A phenylalanine on a helix, with leucines and isoleucines nearby and charged loops to one side, marks the site on our target, a TerB family tellurite resistance protein from Aquimarina. The binder is a 76-residue helical minibinder. Every structure and every verdict on binding here comes from computation, with no experiment behind it.

Target: MDYTHKEKLSLLSEMIELAKSDNELKNSELAFISLVAASLGITKDEVVNLIDNPVKKVILNSEFERIVQLHRLILVMNIDEQTNLKEIIAIKNVGLRMGLPPQAIDEVFQEMMKHKDRIIPTNVLMQIFKKFHN

Starting binder: MSEEEEEKEEKEEEKERKIIRIIRSIMAFFEPLGPSGPSYEEFSEVANEFKEEFKNGEIDIDELLEKLIELVKEFR

Modelled complex:
């Protein structure tokens, strides 16, 4: 499903704000965010502009696309080697506000600890959420 | 080997590990995009080639990111 430009900027802005939550934005986090931006057709200059000019969050219509955004946030968090409890709590709250099942979100965080560098593949993440479909 | 040389080598290894984590993160994220174009295997092979060029000093970080950006665009 295609995102609007406003949605794309909102998704990237959310990633940037997570990366800044305890510390200044690190170059490694910006690099990852820039690669995600490229996949969405957003230029590096637009990403840099979002650093100081965050935009309001837009919640995506599709549950699939909301799960994909949760995945982006988890990957940003796991660029560094240290686990950040504040970022974990922030991501859980984002997922809950998007209407994702709390039990699935918790299982995702448990599962990522089993993967090298805490990098959970998208197919594994989708399998977790599939369990909690009614 | 001096302490200064050991410390510099450790910092370069840490920087390299962070770059590899970025590549792994991109590969993990794009896996389900199972392409209308190149397969995930082809994406992974090309991304690993760029990683090796970076590790060998053939390209710098900016060149690596440009190559990865272009690769990601092919899978869009």
């Amino acid at each position: 499903m295609d995102y609007t430009h406003k949605e794309k900027l909102s998704l990237l802005s959310e990633m940037i704000e997570l990366a800044k939550s305890d510390n200044e934005l690190k170059n490694s986090e910006l690099a990852f965010i820039s690669l995600v931006a490229a996949s969405l057709g957003i230029t590096k200059d637009e990403v840099v502009n979002l650093i100081d000019n965050p935009v309001k969050k837009v919640i995506l219509n599709s549950e699939f696309e909301r799960i994909v955004q949760l995945h982006r946030l988890i990957l940003v968090m796991n660029i560094d080697e240290q686990t950040n409890l504040k970022e974990i709590i922030a991501i859980k709250n984002v997922g809950l506000r998007m209407g994702l099942p709390p039990q699935a979100i918790d299982e995702v965080f448990q599962e990522m600890m089993k993967h090298k560098d805490r990098i959970i593949p998208t197919n594994v993440l989708m399998q977790i959420f599939k369990k909690f479909h009614n | 080997m001096s302490e200064e040389e050991e410390e510099k080598e450790e910092k370069e290894e840490e920087k390299e590990r962070k770059i590899i984590r970025i590549i792994r993160s991109i590969m993990a994220f794009f896996e389900p995009l199972g392409p209308s174009g190149p397969s995930y295997e082809e994406f992974s092979e090309v991304a690993n080639e760029f990683k090796e060029e970076f590790k060998n000093g053939e390209i710098d970080i900016d060149e690596l990111l440009e190559k990865l950006i272009e690769l990601v665009k092919e899978f869009r």

Each mutant carries one substitution in the binder and is compared with the working design, the best so far.

Q: Leu68, in the binder's third helix, rests against the target's Leu35. Is valine in place of Leu68 worth it?

A: Probably not; binding is predicted to fall. The mutant has no reliable modelled pose. Valine is shorter and less comfortable in a helix, so it may fail to reach Leu35.

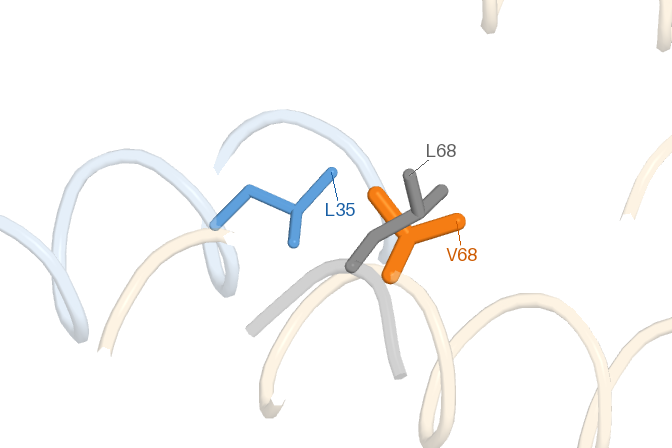
Valine in place of Leu68 near the target's Leu35, with the old side chain gray, the new one orange and target residues blue. Throughout, dashed lines are the polar contacts of just the one model drawn; some don't hold up in repeat predictions, and the text doesn't count them.

Q: Pro32, in the binder's first helix, touches only the target's Thr122. Is binding lost with methionine in place of Pro32?

A: No, a gain is predicted. Methionine keeps Thr122 and reaches the target's Phe64, Val68, His71, Leu125 and Met126. Its long, flexible side chain seems to fill a largely hydrophobic patch that proline left empty. This becomes the working design.

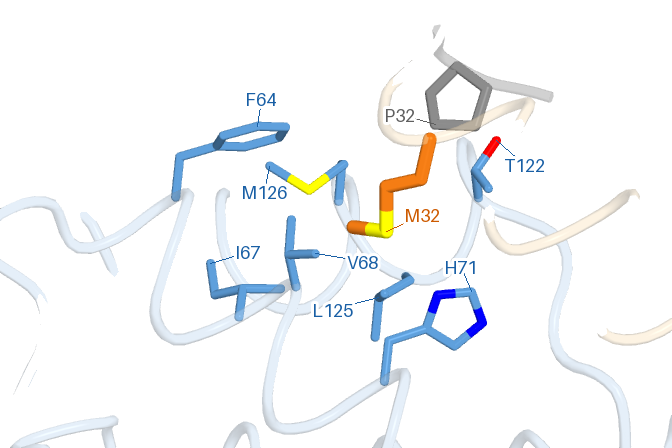
Methionine in place of Pro32, with the target's Phe64, Val68, His71, Thr122, Leu125 and Met126.

Q: The binder's terminal Arg76 hydrogen-bonds to the backbone of the target's Ala38 and lies against Ser39 and Gly41. Does histidine in place of Arg76 strengthen the hold?

A: No, predicted binding gets weaker. Histidine makes no lasting contact with the target, probably because it lacks arginine's reach.

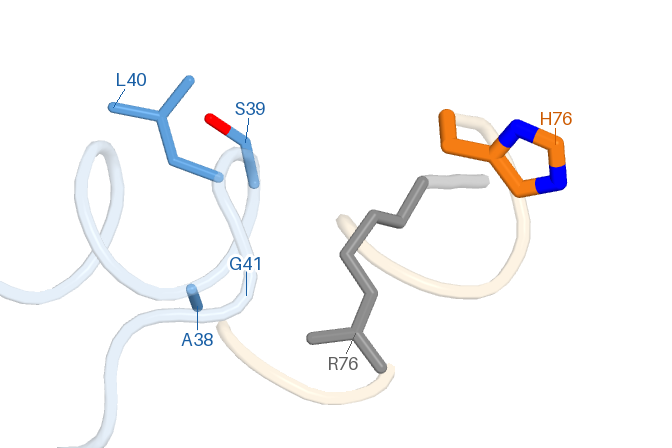
Histidine in place of Arg76, with the target's Ala38, Ser39, Leu40 and Gly41.

Q: Ile69, in the third helix, leans on the target's Leu35. How does alanine in place of Ile69 look?

A: Unremarkable, with predicted binding about the same. Alanine only grazes the target's Leu35 and Ala38, which suggests that isoleucine's packing adds little. The working design keeps Ile69.

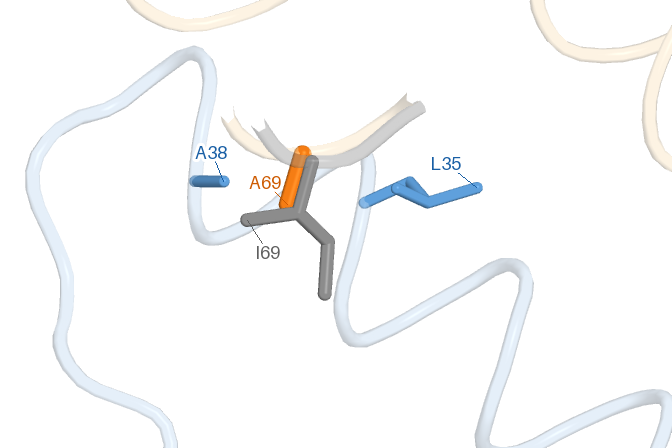
Alanine in place of Ile69, with the target's Leu35 and Ala38.

Q: Arg21, in the first helix, hydrogen-bonds to the backbone of the target's Ile79, forms a salt bridge with Glu81, and touches Asp80 and Asp117. Where does lysine in place of Arg21 rank against the working design?

A: About level in predicted binding. Lysine gives up the salt bridge but hydrogen-bonds to the backbone of the target's Asn78 and Asp80, still touching Ile79 and Asp117. Either long, positive side chain appears to suit these acidic loops. Arg21 stays.

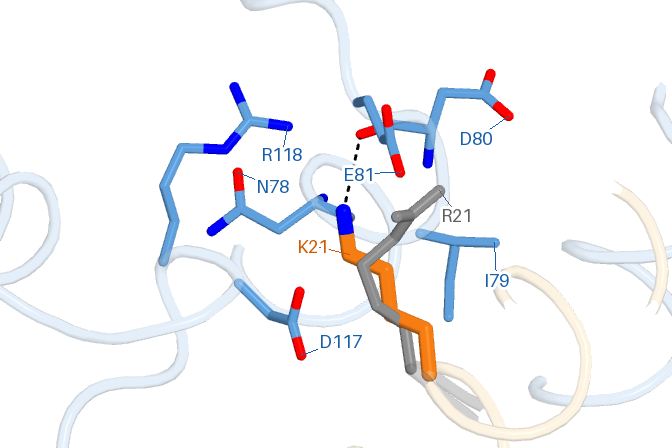
Lysine in place of Arg21, with the target's Asn78, Ile79, Asp80, Glu81, Asp117 and Arg118.

Q: Back at Ile69, beside the target's Leu35, should lysine in place of Ile69 count as a gain-of-binding mutant?

A: No, a large loss is predicted, and no dependable pose emerges. Since alanine is tolerated, the trouble is probably something lysine brings, such as its positive charge, rather than the missing isoleucine.

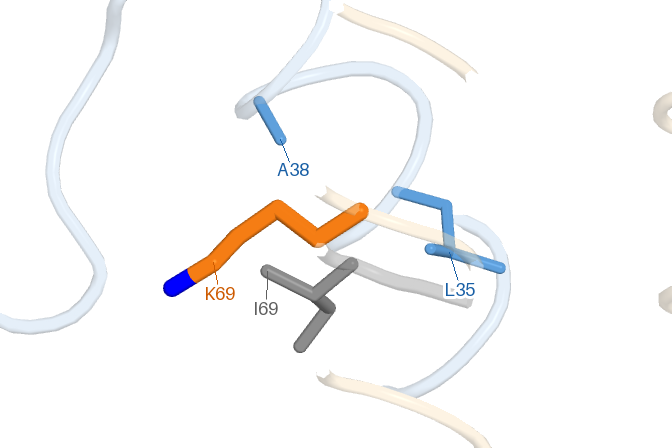
Lysine in place of Ile69, with the target's Leu35 and Ala38.

Q: Arg17, in the first helix, forms a salt bridge with the target's Glu81. Is histidine in place of Arg17 worth a try?

A: Probably not; binding is expected to drop. Histidine hardly brushes Glu81. Shorter and mostly uncharged, it is likely a poor partner for that carboxylate.

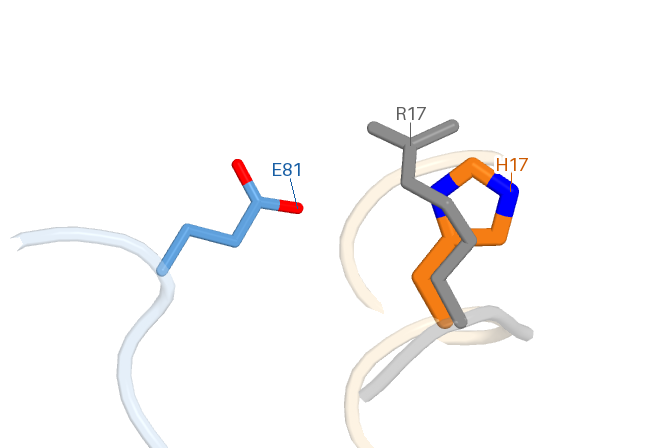
Histidine in place of Arg17, with the target's Glu81.

Q: Val72, in the third helix, sits against the target's Ala38 and Ser39. Is binding lost with tyrosine in place of Val72?

A: Yes, predicted binding declines sharply, and the mutant cannot be placed with confidence. Those small target residues bring the helices close together, probably leaving no room for an aromatic ring.

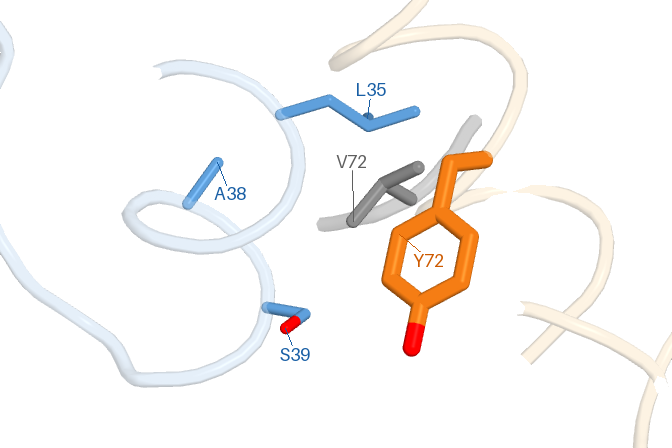
Tyrosine in place of Val72, with the target's Leu35, Ala38 and Ser39.

Q: The binder's Met32 nestles among the target's Phe64, Val68, His71, Thr122, Leu125 and Met126. Does histidine in place of Met32 tighten the grip?

A: No, modelled binding weakens. Histidine hydrogen-bonds to the target's His71 and keeps Val68 and Thr122, but loses Phe64, Leu125 and Met126. The new bond apparently cannot repay the lost hydrophobic packing.

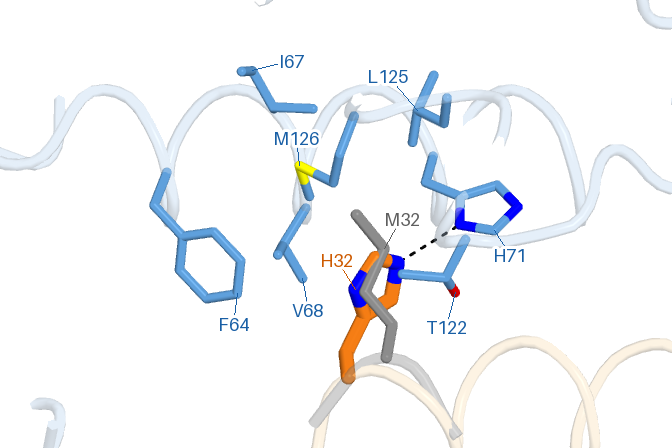
Histidine in place of Met32, with the target's Phe64, Val68, His71, Thr122, Leu125 and Met126.

Q: The binder's Arg21 engages the target from Ile79 to Glu81, along with Asp117. How does proline in place of Arg21 look?

A: Very poor; predicted binding deteriorates badly, with no trustworthy pose. Proline lacks the charge and reach that arginine and lysine share, and it probably distorts the main binding helix too.

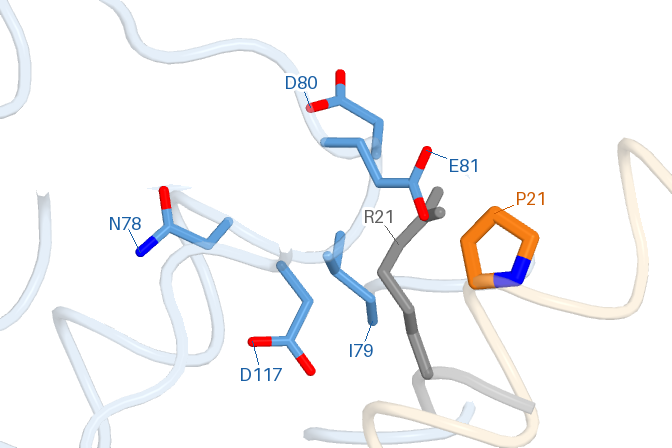
Proline in place of Arg21, with the target's Asn78, Ile79, Asp80, Glu81 and Asp117.

Q: Arg24, in the first helix, forms a salt bridge with the target's Asp117 and lies against Lys116, despite their matching charges. How should tyrosine in place of Arg24 be ranked?

A: Far below the working design in predicted binding. The pose becomes uncertain. Tyrosine cannot make the salt bridge, and its rigid ring may fit this loop badly.

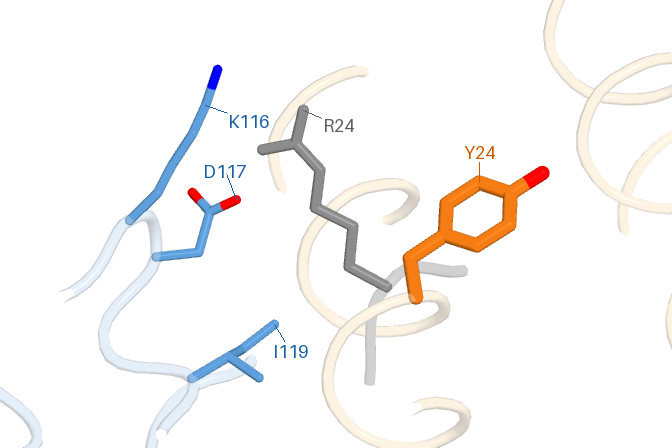
Tyrosine in place of Arg24, overlaid on the earlier design's pose, with the target's Lys116, Asp117 and Ile119.

Q: Glu31, in the first helix, touches the target's Thr122. Is phenylalanine in place of Glu31 a gain-of-binding mutant?

A: No, it is predicted to lose binding. The ring finds no stable partner, and the binder's Arg17 and Arg21 both lose their salt bridges to the target's Glu81. The local contacts don't explain that distant change.

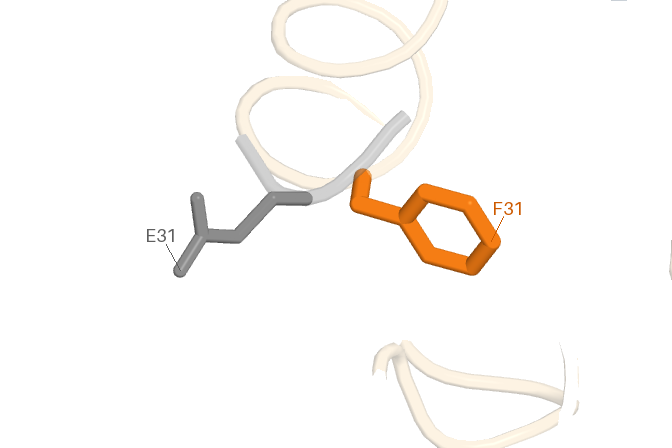
Phenylalanine in place of Glu31, with the old binder overlaid on the new pose and no target residue near enough to draw.

Q: Phe29, in the first helix, presses against the target's Val36 and Arg72. Would histidine in place of Phe29 be worth it?

A: Probably, yes. A gain in binding is predicted. Histidine keeps both contacts and adds a hydrogen bond to the target's Ser39, while the binder's Ile22 and Ile26 pick up the target's Phe32 and Val36, respectively. A smaller, polar ring seems to suit this partly polar spot. His29 joins Met32 in the working design.

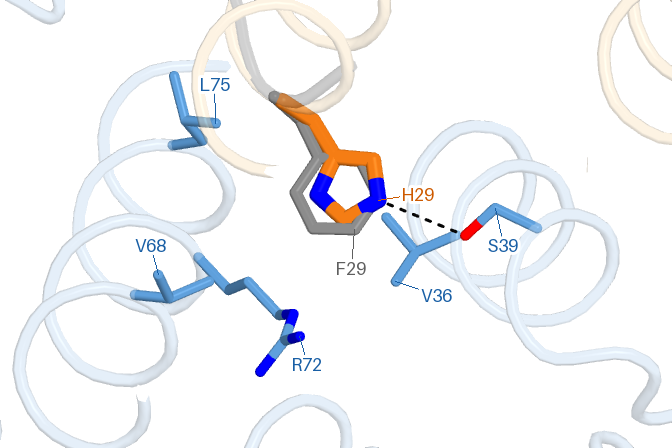
Histidine in place of Phe29, with the target's Val36, Ser39, Val68, Arg72 and Leu75.

Q: Ser25, in the first helix, faces the target's Phe32 and Leu75. Is binding lost with leucine in place of Ser25?

A: Yes, computed binding declines. Leucine adds contacts with the target's Ile79 and Ile119, but the binder loses the salt bridges from Arg17 to Glu81 and Lys18 to Asp80, plus Arg21's hydrogen bond to Ile79. The extra bulk may nudge the helix out of position.

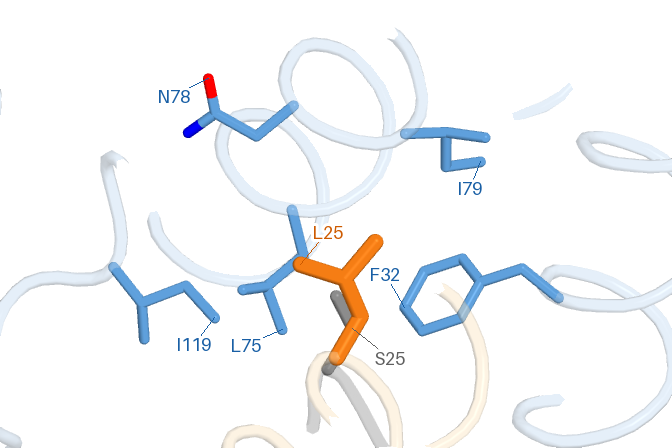
Leucine in place of Ser25, with the target's Phe32, Leu75, Asn78, Ile79 and Ile119.

Q: Leu33, in the first helix, contacts the target's Met1 and Val68. Does isoleucine in place of Leu33 strengthen binding?

A: Yes, according to the prediction. Isoleucine touches the same residues, and farther away the binder's Lys18 gains contact with the target's Ile79. The branched shape may fit better, though the contacts offer no clear explanation. Ile33 enters the working design.

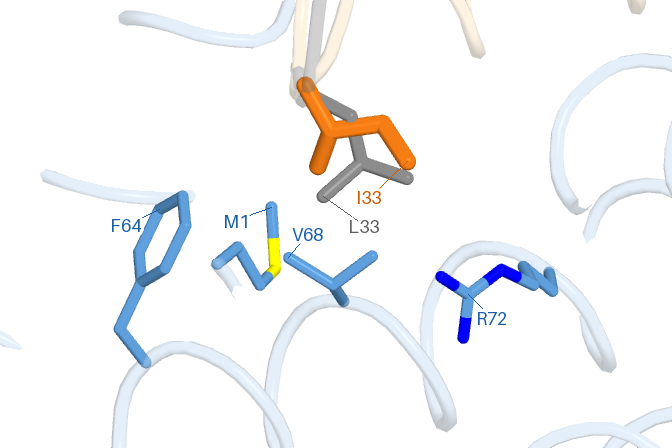
Isoleucine in place of Leu33, with the target's Met1, Phe64, Val68 and Arg72.

Q: The binder's Ile69 still rests on the target's Leu35. How does glutamate in place of Ile69 look?

A: Neutral, with little change in predicted binding. Glutamate trades the Leu35 contact for a salt bridge with the target's Lys44. That nearby positive charge could also explain why lysine fares badly here while alanine and glutamate are tolerated. Ile69 is kept.

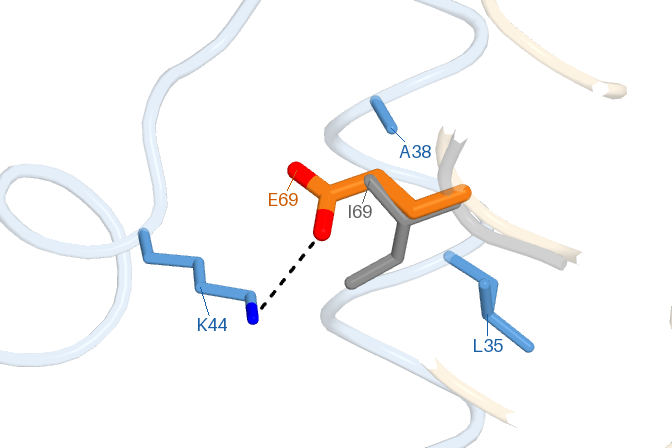
Glutamate in place of Ile69, with the target's Leu35, Ala38 and Lys44.

Q: Ser25 still faces the target's Phe32 and Leu75. With Ile33 now in the binder, where does leucine in place of Ser25 rank?

A: Below the working design in predicted binding. Leucine also reaches the target's Asn78, Ile79 and Ile119, and the binder's Arg21 gains polar contacts, but its Ile22 loses Ile79 and its Met32 loses Met126. Different contacts suffer this time, yet both results suggest crowding.

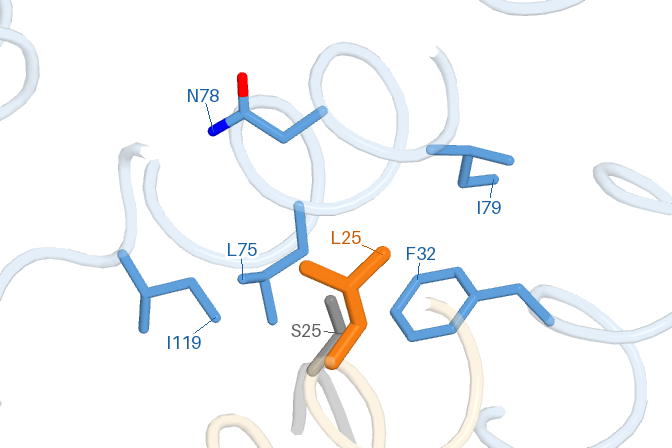
Leucine in place of Ser25 in the Ile33 binder, with the target's Phe32, Leu75, Asn78, Ile79 and Ile119.

The best design overall carries histidine in place of Phe29, methionine in place of Pro32 and isoleucine in place of Leu33. It is predicted to bind far better than the start, with a confidently modelled interface.

Final binder: MSEEEEEKEEKEEEKERKIIRIIRSIMAHFEMIGPSGPSYEEFSEVANEFKEEFKNGEIDIDELLEKLIELVKEFR

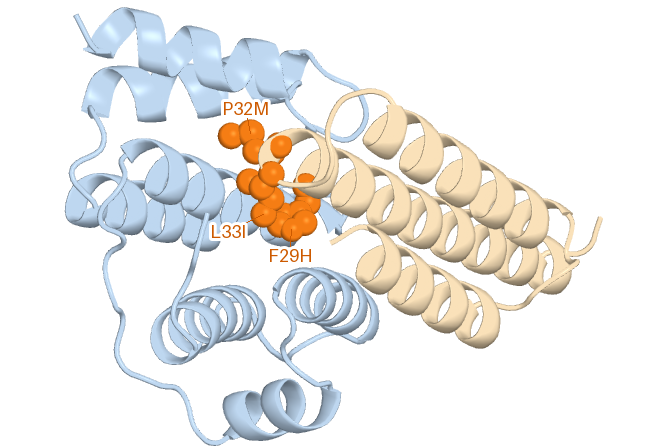
The final complex, with the target pale blue, the binder pale orange and the side chains that differ from the start as orange spheres.

So what does this target want? The predictions favor a hydrophobic middle with well-placed polar groups around it. On the binder's first helix, that means flexible methionine at 32 for the patch around the target's Val68, Leu125 and Met126, isoleucine at 33, and histidine at 29 to pack and bond to the target's Ser39. The binder's Ile22 and Ile26, never varied, cover the target's Phe32, and position 25 does better as small serine than as leucine.

Facing the target's Glu81 and Asp117, the predictions favor long, positive side chains: arginine at binder positions 17 and 24, and arginine or lysine at 21. Across from the target's Leu35 to Ser39, they favor leucine at 68, compact valine at 72 and arginine at 76, while 69 accepts isoleucine, alanine or glutamate. They argue against lysine at 69, proline at 21, bulky rings at 24, 31 and 72, and histidine at 17, 32 or 76.